# A nanobody against muscle M-line assembly protein unc-89

A phenylalanine stands at the far end of a short helix in this fragment of muscle M-line assembly protein unc-89. It marks one edge of a site that runs back along the helix to a patch of strands and loops.

Target: MSRFQKAPAKPAVGKGAPEPAAKKEQGKGEAPVFDVCLPPKQEVVELSGVDFKVKIKGTQPIEVKWTFDGEPLDIDNNVNLEYEVDEDAGEYKLIITEASLDSDSGIYRCIAKNDYGEVFSECDLLLEEMPEHVKQALSEFNKK

Starting nanobody: EVQLVESGGGLVQAGGSLRLSCVASGISIEFHSMAWYRQPPGNERDWVATIAGKITLYADSVKGRFTVSRDNAKNTLYLQMNSLEPEDTATYYCWDYNIKIWGQGTLVTVSS

Co-folded model of the target and the binder:
């Protein structure tokens, strides 16, 4: 299970009604929660695809953002990233199609927010080198 | 249950061809880095070929004769082996670098 923090819309534990002015039945909502968290760590060999899959429940609309090492990911303008969303199932999948050893290792964070709270889940992606016998062949391929 | 299952091995005469399959179940291998290894009788496993991203890589002993590929619709990794030699006799295994599992192997015997 990934390490993450919940940010509930009502911060006080054990307090009474959270928002007395809200229309209780229409304004009663739930902060986002992760039914499926990111794994705390993934170790993947270079050039591989990597996926980051979460399942999120909570009151819509839920804003879902992704960061890499604290910086927003521009998914739409990155050809190496694919993004699959099934809003009905609450499933979100970020895919690195071909992970680069020197540029894609780091912390990927999924942040989910609605009017009732904000939570995140994160994964430390560690990219490994190919085995030495494969690296020799890769080196010859790259000289071409 | 996550499994890799190889098939397509058998007895073939030198100069012949075989195509091996490695069917993955329980996971998708799209975007995974995958490899074929082989273990000749009484020897350690030797690397044969790797597919990673859009790159295919081969051991020198099989370059030009073997081709690794995959079919994502069938969730299957292939090894096309042409111009087989008796030295290609081995149990062939597929390997998934991402989840670090081996298949069970398929025996290829190349007779002279």
């Amino acid at each position: 299970m990934s390490r993450f923090q919940k940010a509930p819309a009502k911060p006080a534990v054990g307090k009474g009604a959270p928002e007395p002015a809200a229309k209780k039945e229409q304004g009663k909502g739930e902060a986002p929660v992760f039914d499926v968290c990111l794994p705390p760590k993934q170790e993947v060999v270079e050039l591989s695809g990597v996926d980051f899959k979460v399942k999120i429940k909570g009151t819509q609309p839920i804003e879902v953002k992704w960061t890499f090492d604290g910086e927003p990911l521009d998914i739409d303008n990155n050809v190496n990233l694919e993004y699959e969303v099934d809003e009905d199932a609450g499933e979100y999948k970020l895919i690195i199609t071909e992970a680069s050893l020197d540029s894609d290792s780091g912390i990927y964070r999924c942040i989910a927010k609605n009017d009732y709270g904000e939570v995140f889940s994160e994964c430390d992606l560690l990219l490994e080198e190919m085995p030495e016998h494969v690296k020799q062949a890769l080196s010859e391929f790259n000289k071409k | 249950e996550v499994q890799l299952v190889e098939s397509g091995g058998g007895l073939v005469q030198a100069g012949g061809s075989l195509r091996l399959s490695c069917v993955a179940s329980g996971i998708s291998i799209e975007f995974h880095s995958m490899a074929w290894y082989r273990q000749p009788p009484g020897n350690e496993r030797d690397w044969v070929a790797t597919i990673a991203g859009k790159i295919t890589l081969y051991a020198d002993s099989v370059k030009g004769r073997f081709t690794v590929s995959r079919d994502n619709a069938k969730n299957t990794l292939y090894l096309q082996m042409n111009s087989l030699e008796p030295e290609d006799t081995a149990t062939y295994y597929c390997w998934d670098y991402n989840i670090k599992i081996w298949g069970q192997g398929t025996l290829v015997t190349v007779s002279s």

All structures here are predictions, and the verdicts on binding are computed from them, not measured. Numbering is sequential along each chain, with no antibody scheme applied.

Initially, the binder's Trp47, Ile55 and Leu57 cover the target helix from His133 to Phe141. Its CDR1, CDR2 and CDR3 all meet the target's Leu47–Gly49 loop. Each round mutates the template, meaning the best design up to that point, and is judged against it.

## The target's loop and helix

Round 1 pairs S33R in CDR1 with Y58L in CDR2, and the design is predicted to bind far worse. Binder Ser33 hydrogen-bonds to target Ser48 in the template, while Tyr58 only grazes target Ala137. The mutant yields no reliable pose. Arginine may be too large for the space by the loop, but neither mutation is tested alone.

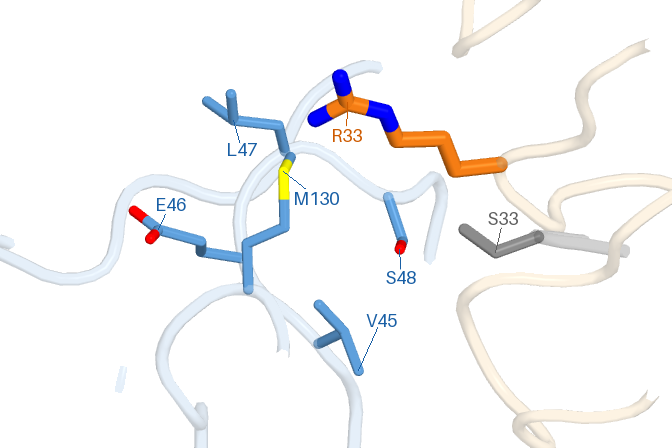
S33R by target Leu47 and Ser48, with the old side chain gray, the new one orange and target residues blue. Only one of the repeated predictions is pictured each time, with dashes for its possible hydrogen bonds; a bond that most other predictions lack is treated as absent in the text.

Round 2 combines L57F in CDR2 with Y97T in CDR3, and predicted affinity decreases. Binder Leu57 lies against target Ala137, Leu138 and Phe141, whereas Phe57 touches Leu47, Val134 and Leu138. Binder Tyr97 spans target Val45, Met130 and Pro131, but the shorter threonine reaches only Val45.

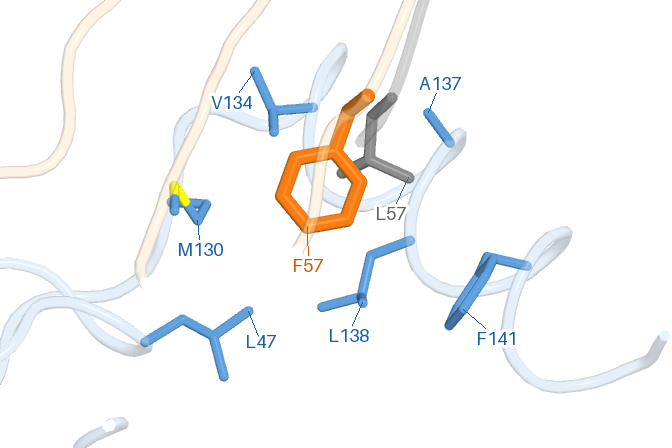
L57F among target Leu47, Val134, Ala137, Leu138 and Phe141.

In round 3, L57F alone is predicted to be deleterious. The ring again gives up target Ala137 and Phe141, touching just Leu47 and Leu138. Both side chains are hydrophobic, so shape is the likely difference: a branched leucine seems to fit the helix better than a flat ring.

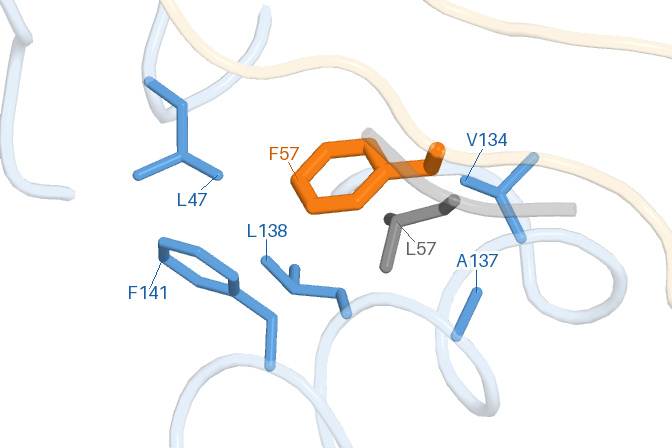
L57F with target Leu47, Ala137, Leu138 and Phe141.

Round 4 tries N98G in CDR3, which is predicted to be neutral. Binder Asn98 hydrogen-bonds to target Ser48 and the Gly49 backbone, and glycine loses both bonds, leaving a faint contact with Glu43. The contacts do not explain why this costs so little. The starting design remains the template.

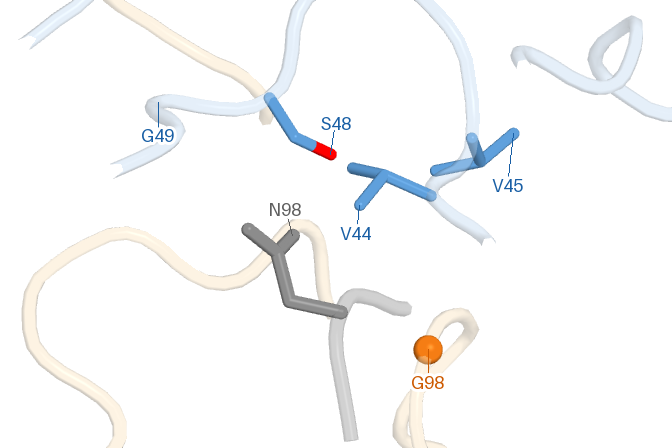
N98G near target Ser48 and Gly49.

With I55V and L57R in round 5, predicted affinity decreases sharply. Binder Ile55 rests against target Phe141, but valine holds no lasting contact. Arg57 retains only Leu138 of leucine's three partners. A shorter side chain and a new charge probably both suit this nonpolar face poorly, though their shares are unknown.

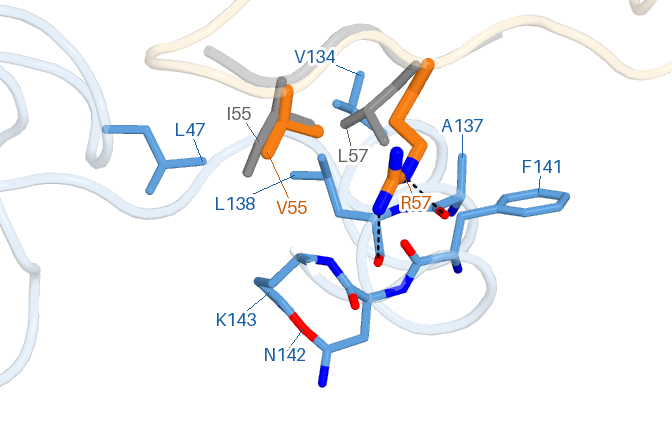
L57R and I55V facing target Ala137, Leu138 and Phe141.

## CDR1 and CDR2 at the acidic rim

Round 6 introduces F31Y in CDR1 and G53V in CDR2, and the pair is predicted to be beneficial. Tyr31 keeps phenylalanine's contacts with target Gly49, Ile95 and Thr97, and its hydroxyl allows a hydrogen bond to Glu82. Val53 preserves the backbone bond to target Leu47 and adds contact with Ser48 and Glu98. Binder Lys54 also forms a salt bridge with that glutamate. The credit cannot be divided, and both mutations enter the template.

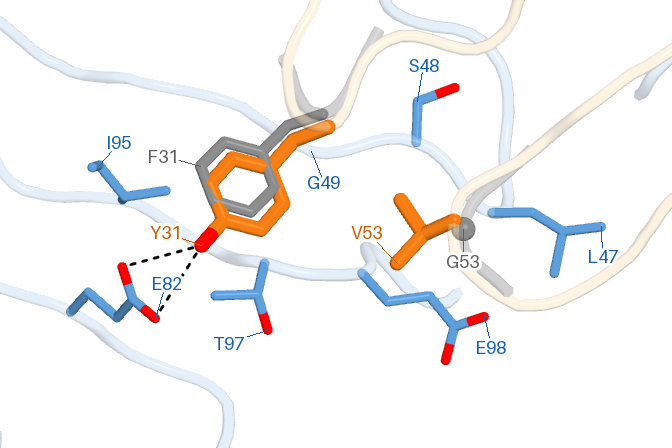
F31Y and G53V with target Leu47, Ser48, Gly49, Glu82, Ile95, Thr97 and Glu98.

In round 7, Y31V and T50I together are predicted to be harmless. Val31 keeps the backbone bond to target Gly49 but trades Glu82, Ile95 and Thr97 for Val50. In CDR2, Ile50 touches target Met130 where threonine touched Val134. Gains and losses may cancel, and neither mutation is kept.

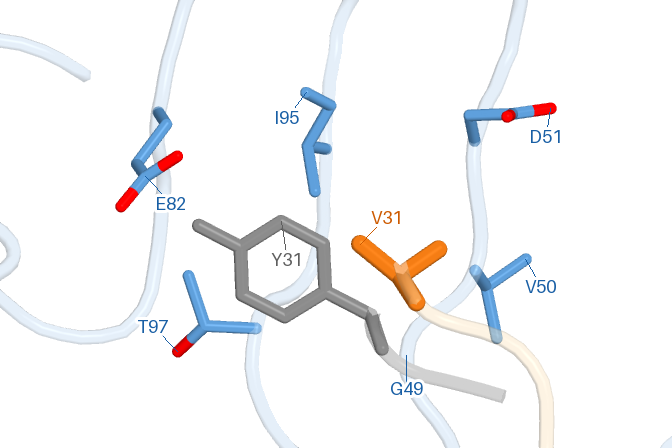
Y31V beside target Gly49, Val50, Glu82, Ile95 and Thr97.

Round 8 makes A52G in CDR2, and predicted affinity increases. Alanine sits against target Leu47, which glycine scarcely reaches. However, binder Ser33 gains hydrogen bonds to the backbone of target Glu46 and Ser48, and the Lys54 backbone bonds to target Glu98 as the salt bridge lapses. Removing the methyl group may let the loops settle more favorably. Gly52 is carried forward.

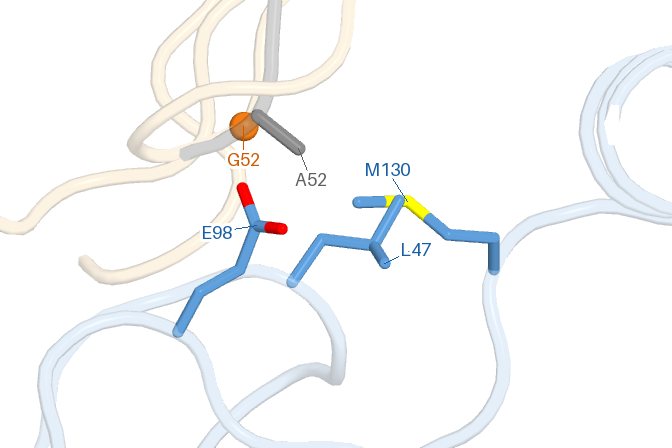
A52G near target Leu47 and Glu98.

Round 9 brings K54E and L57E, a combination predicted to be strongly deleterious. Glu54 still touches target Glu98 but loses the backbone bond, and Glu57 loses Phe141. Several hydrogen bonds from binder Ser33 and Val53 to the target loop also vanish. An acid beside an acid and another on a hydrophobic face are both plausible causes.

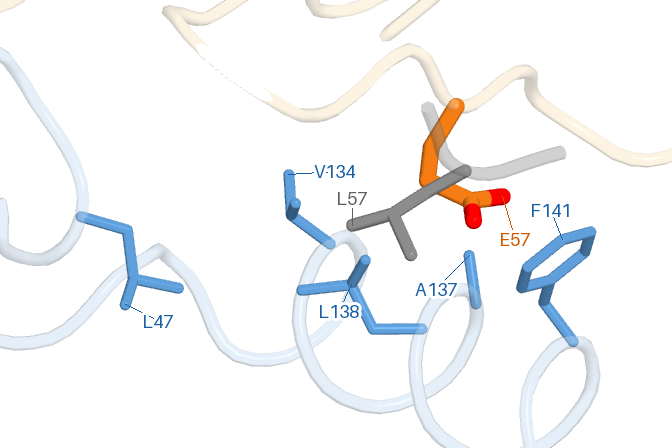
L57E against target Ala137, Leu138 and Phe141.

## CDR3 and the neighboring loop contacts

With N98S in round 10, the design is predicted to bind better. In this template, binder Asn98 bonds only to target Ser48, while serine bonds to both Ser48 and the Gly49 backbone. The compact hydroxyl may simply fit this turn more easily. Binder Tyr31 shifts too, exchanging its hydrogen bond to target Glu82 for packing against Glu82 and Thr97. Ser98 joins the template, in which Lys54 again has its salt bridge.

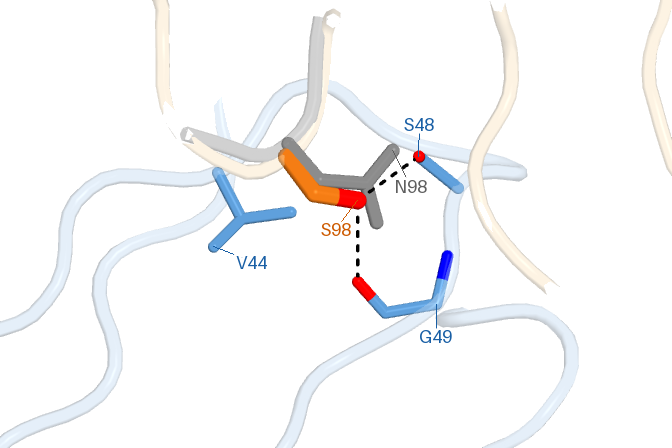
N98S by target Ser48 and Gly49, with the old binder laid onto the new pose.

Round 11 tests Y31I, which is predicted to be harmful. Isoleucine keeps the backbone bond to target Gly49 and the contact with Ile95, but swaps Glu82 and Thr97 for packing against Gly49 and Val50. The Lys54 salt bridge also disappears. Tyrosine's reach may matter, although valine was tolerated alongside T50I in an earlier template.

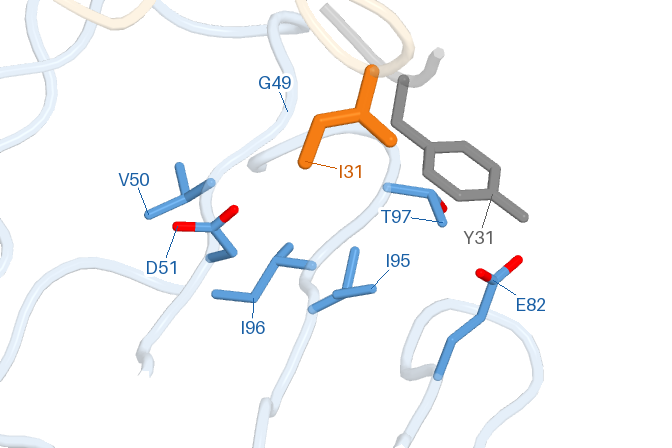
Y31I with target Gly49, Val50, Glu82, Ile95 and Thr97.

K54M, in round 12, is predicted to be neutral and is not adopted. Lysine leans on target Glu98 and pairs with its charge, whereas methionine only brushes Glu98 and Phe141. The salt bridge seems to be worth little, as is common where water competes for the charges.

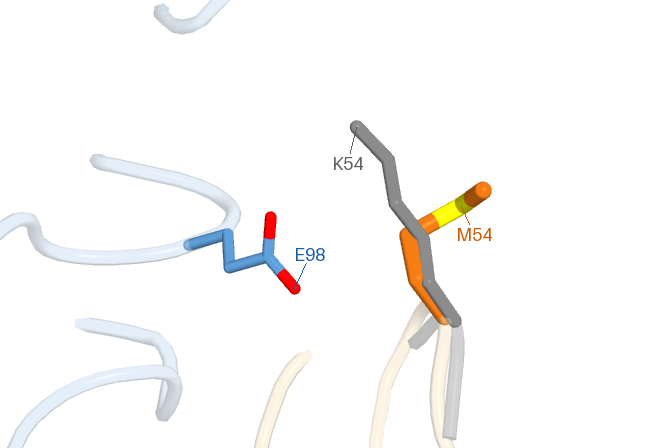
K54M next to target Glu98.

## The binder's tyrosines on either side of the loop

Round 13 makes Y31F and Y97F, and the result is predicted to bind worse. Phe31 holds on to target Gly49 but loses Glu82, Ile95 and Thr97. Phe97 still covers target Val45, Met130 and Pro131, yet lacks the template's backbone bond to Val45. The missing hydroxyls may alter how the loops sit, but their effects cannot be separated.

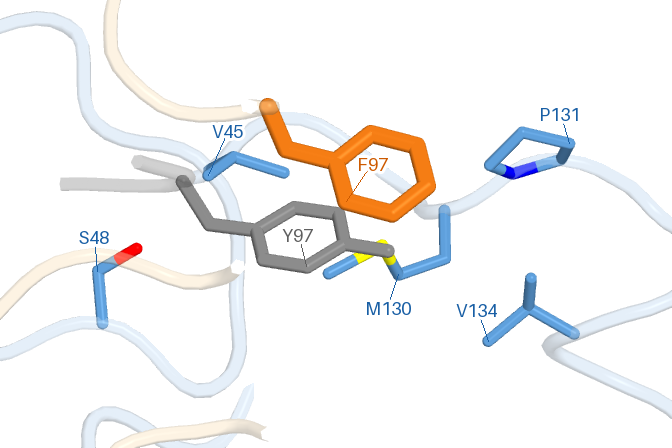
Y97F among target Val45, Met130 and Pro131.

In round 14, Y31R with S98G is predicted to be deleterious. Arg31 gains a salt bridge with target Asp51, but approaches the like-charged Lys93 and loses Glu82 and Thr97. Gly98 forfeits both of serine's hydrogen bonds to the target loop. Either change could account for the decline.

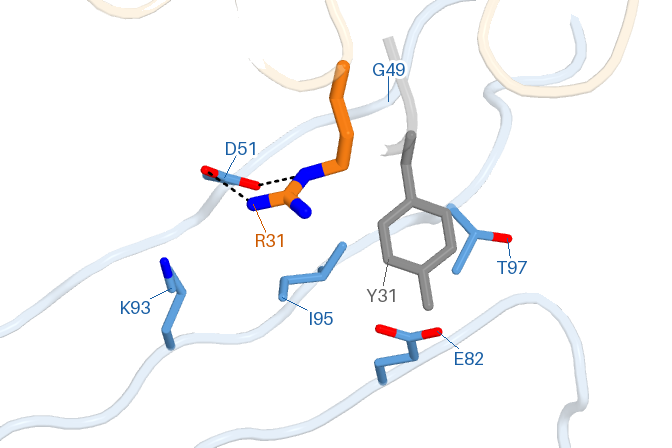
Y31R near target Asp51, Glu82, Lys93 and Thr97.

Round 15 couples V53G with Y97F, and predicted affinity decreases. Val53 only skims target Thr97 and Glu98 in this template, and glycine restores a backbone bond to Leu47. Phe97 again keeps its packing but loses the backbone bond to target Val45. That repeated loss casts suspicion on Y97F, though it is never tried alone.

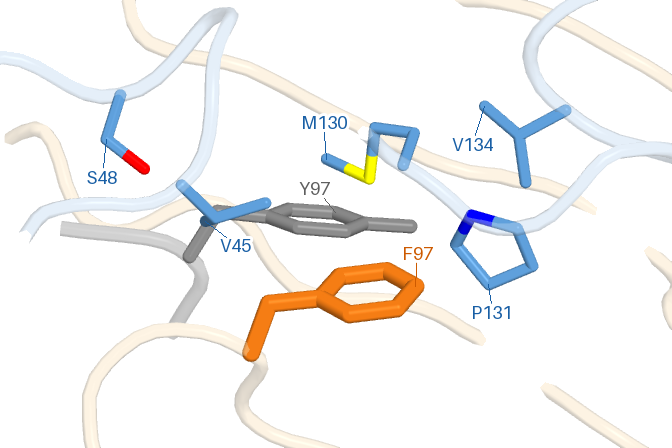
Y97F with target Val45, Ser48, Met130 and Pro131.

## The interface as a whole

The best design is the round 10 template, carrying F31Y, A52G, G53V and N98S. It is predicted to bind far better than the starting nanobody, and its interface is modelled with confidence.

Final nanobody: EVQLVESGGGLVQAGGSLRLSCVASGISIEYHSMAWYRQPPGNERDWVATIGVKITLYADSVKGRFTVSRDNAKNTLYLQMNSLEPEDTATYYCWDYSIKIWGQGTLVTVSS

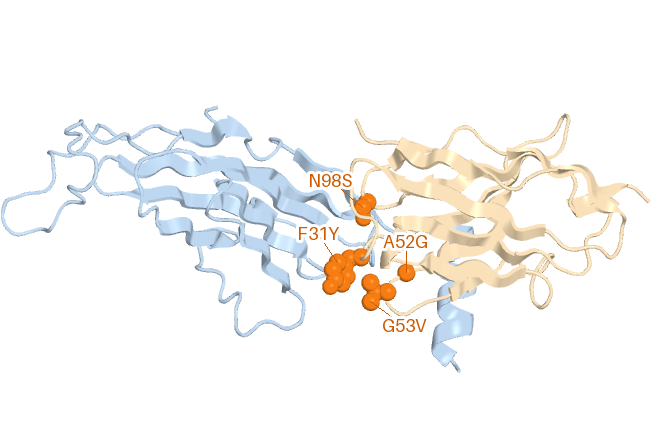
The final complex, with the target pale blue, the binder pale orange and side chains that differ from the start as orange spheres.

Along the target helix, the predictions favor branched hydrophobic side chains: binder Leu57 against Ala137, Leu138 and Phe141, with Ile55 alongside. Framework Trp47 and Tyr37 meet the His133 end, and Lys100 pairs with target Glu43 and Glu128, though none of these three is varied.

At the target's Leu47–Gly49 loop, the predictions favor small residues, with hydrogen-bonding serines at binder positions 33 and 98 and glycine at 52. Val53 accompanies them, but its own contribution is uncertain. Tyrosines flank the loop, with binder Tyr31 over target Glu82, Ile95 and Thr97, and binder Tyr97 over Val45, Met130 and Pro131. Position 54 accepts lysine or methionine.

The clearest thing to avoid is phenylalanine at binder position 57. Charges at 57, arginine at 33 and replacements for Tyr97 also appear only in designs predicted to bind worse, although always with a second mutation.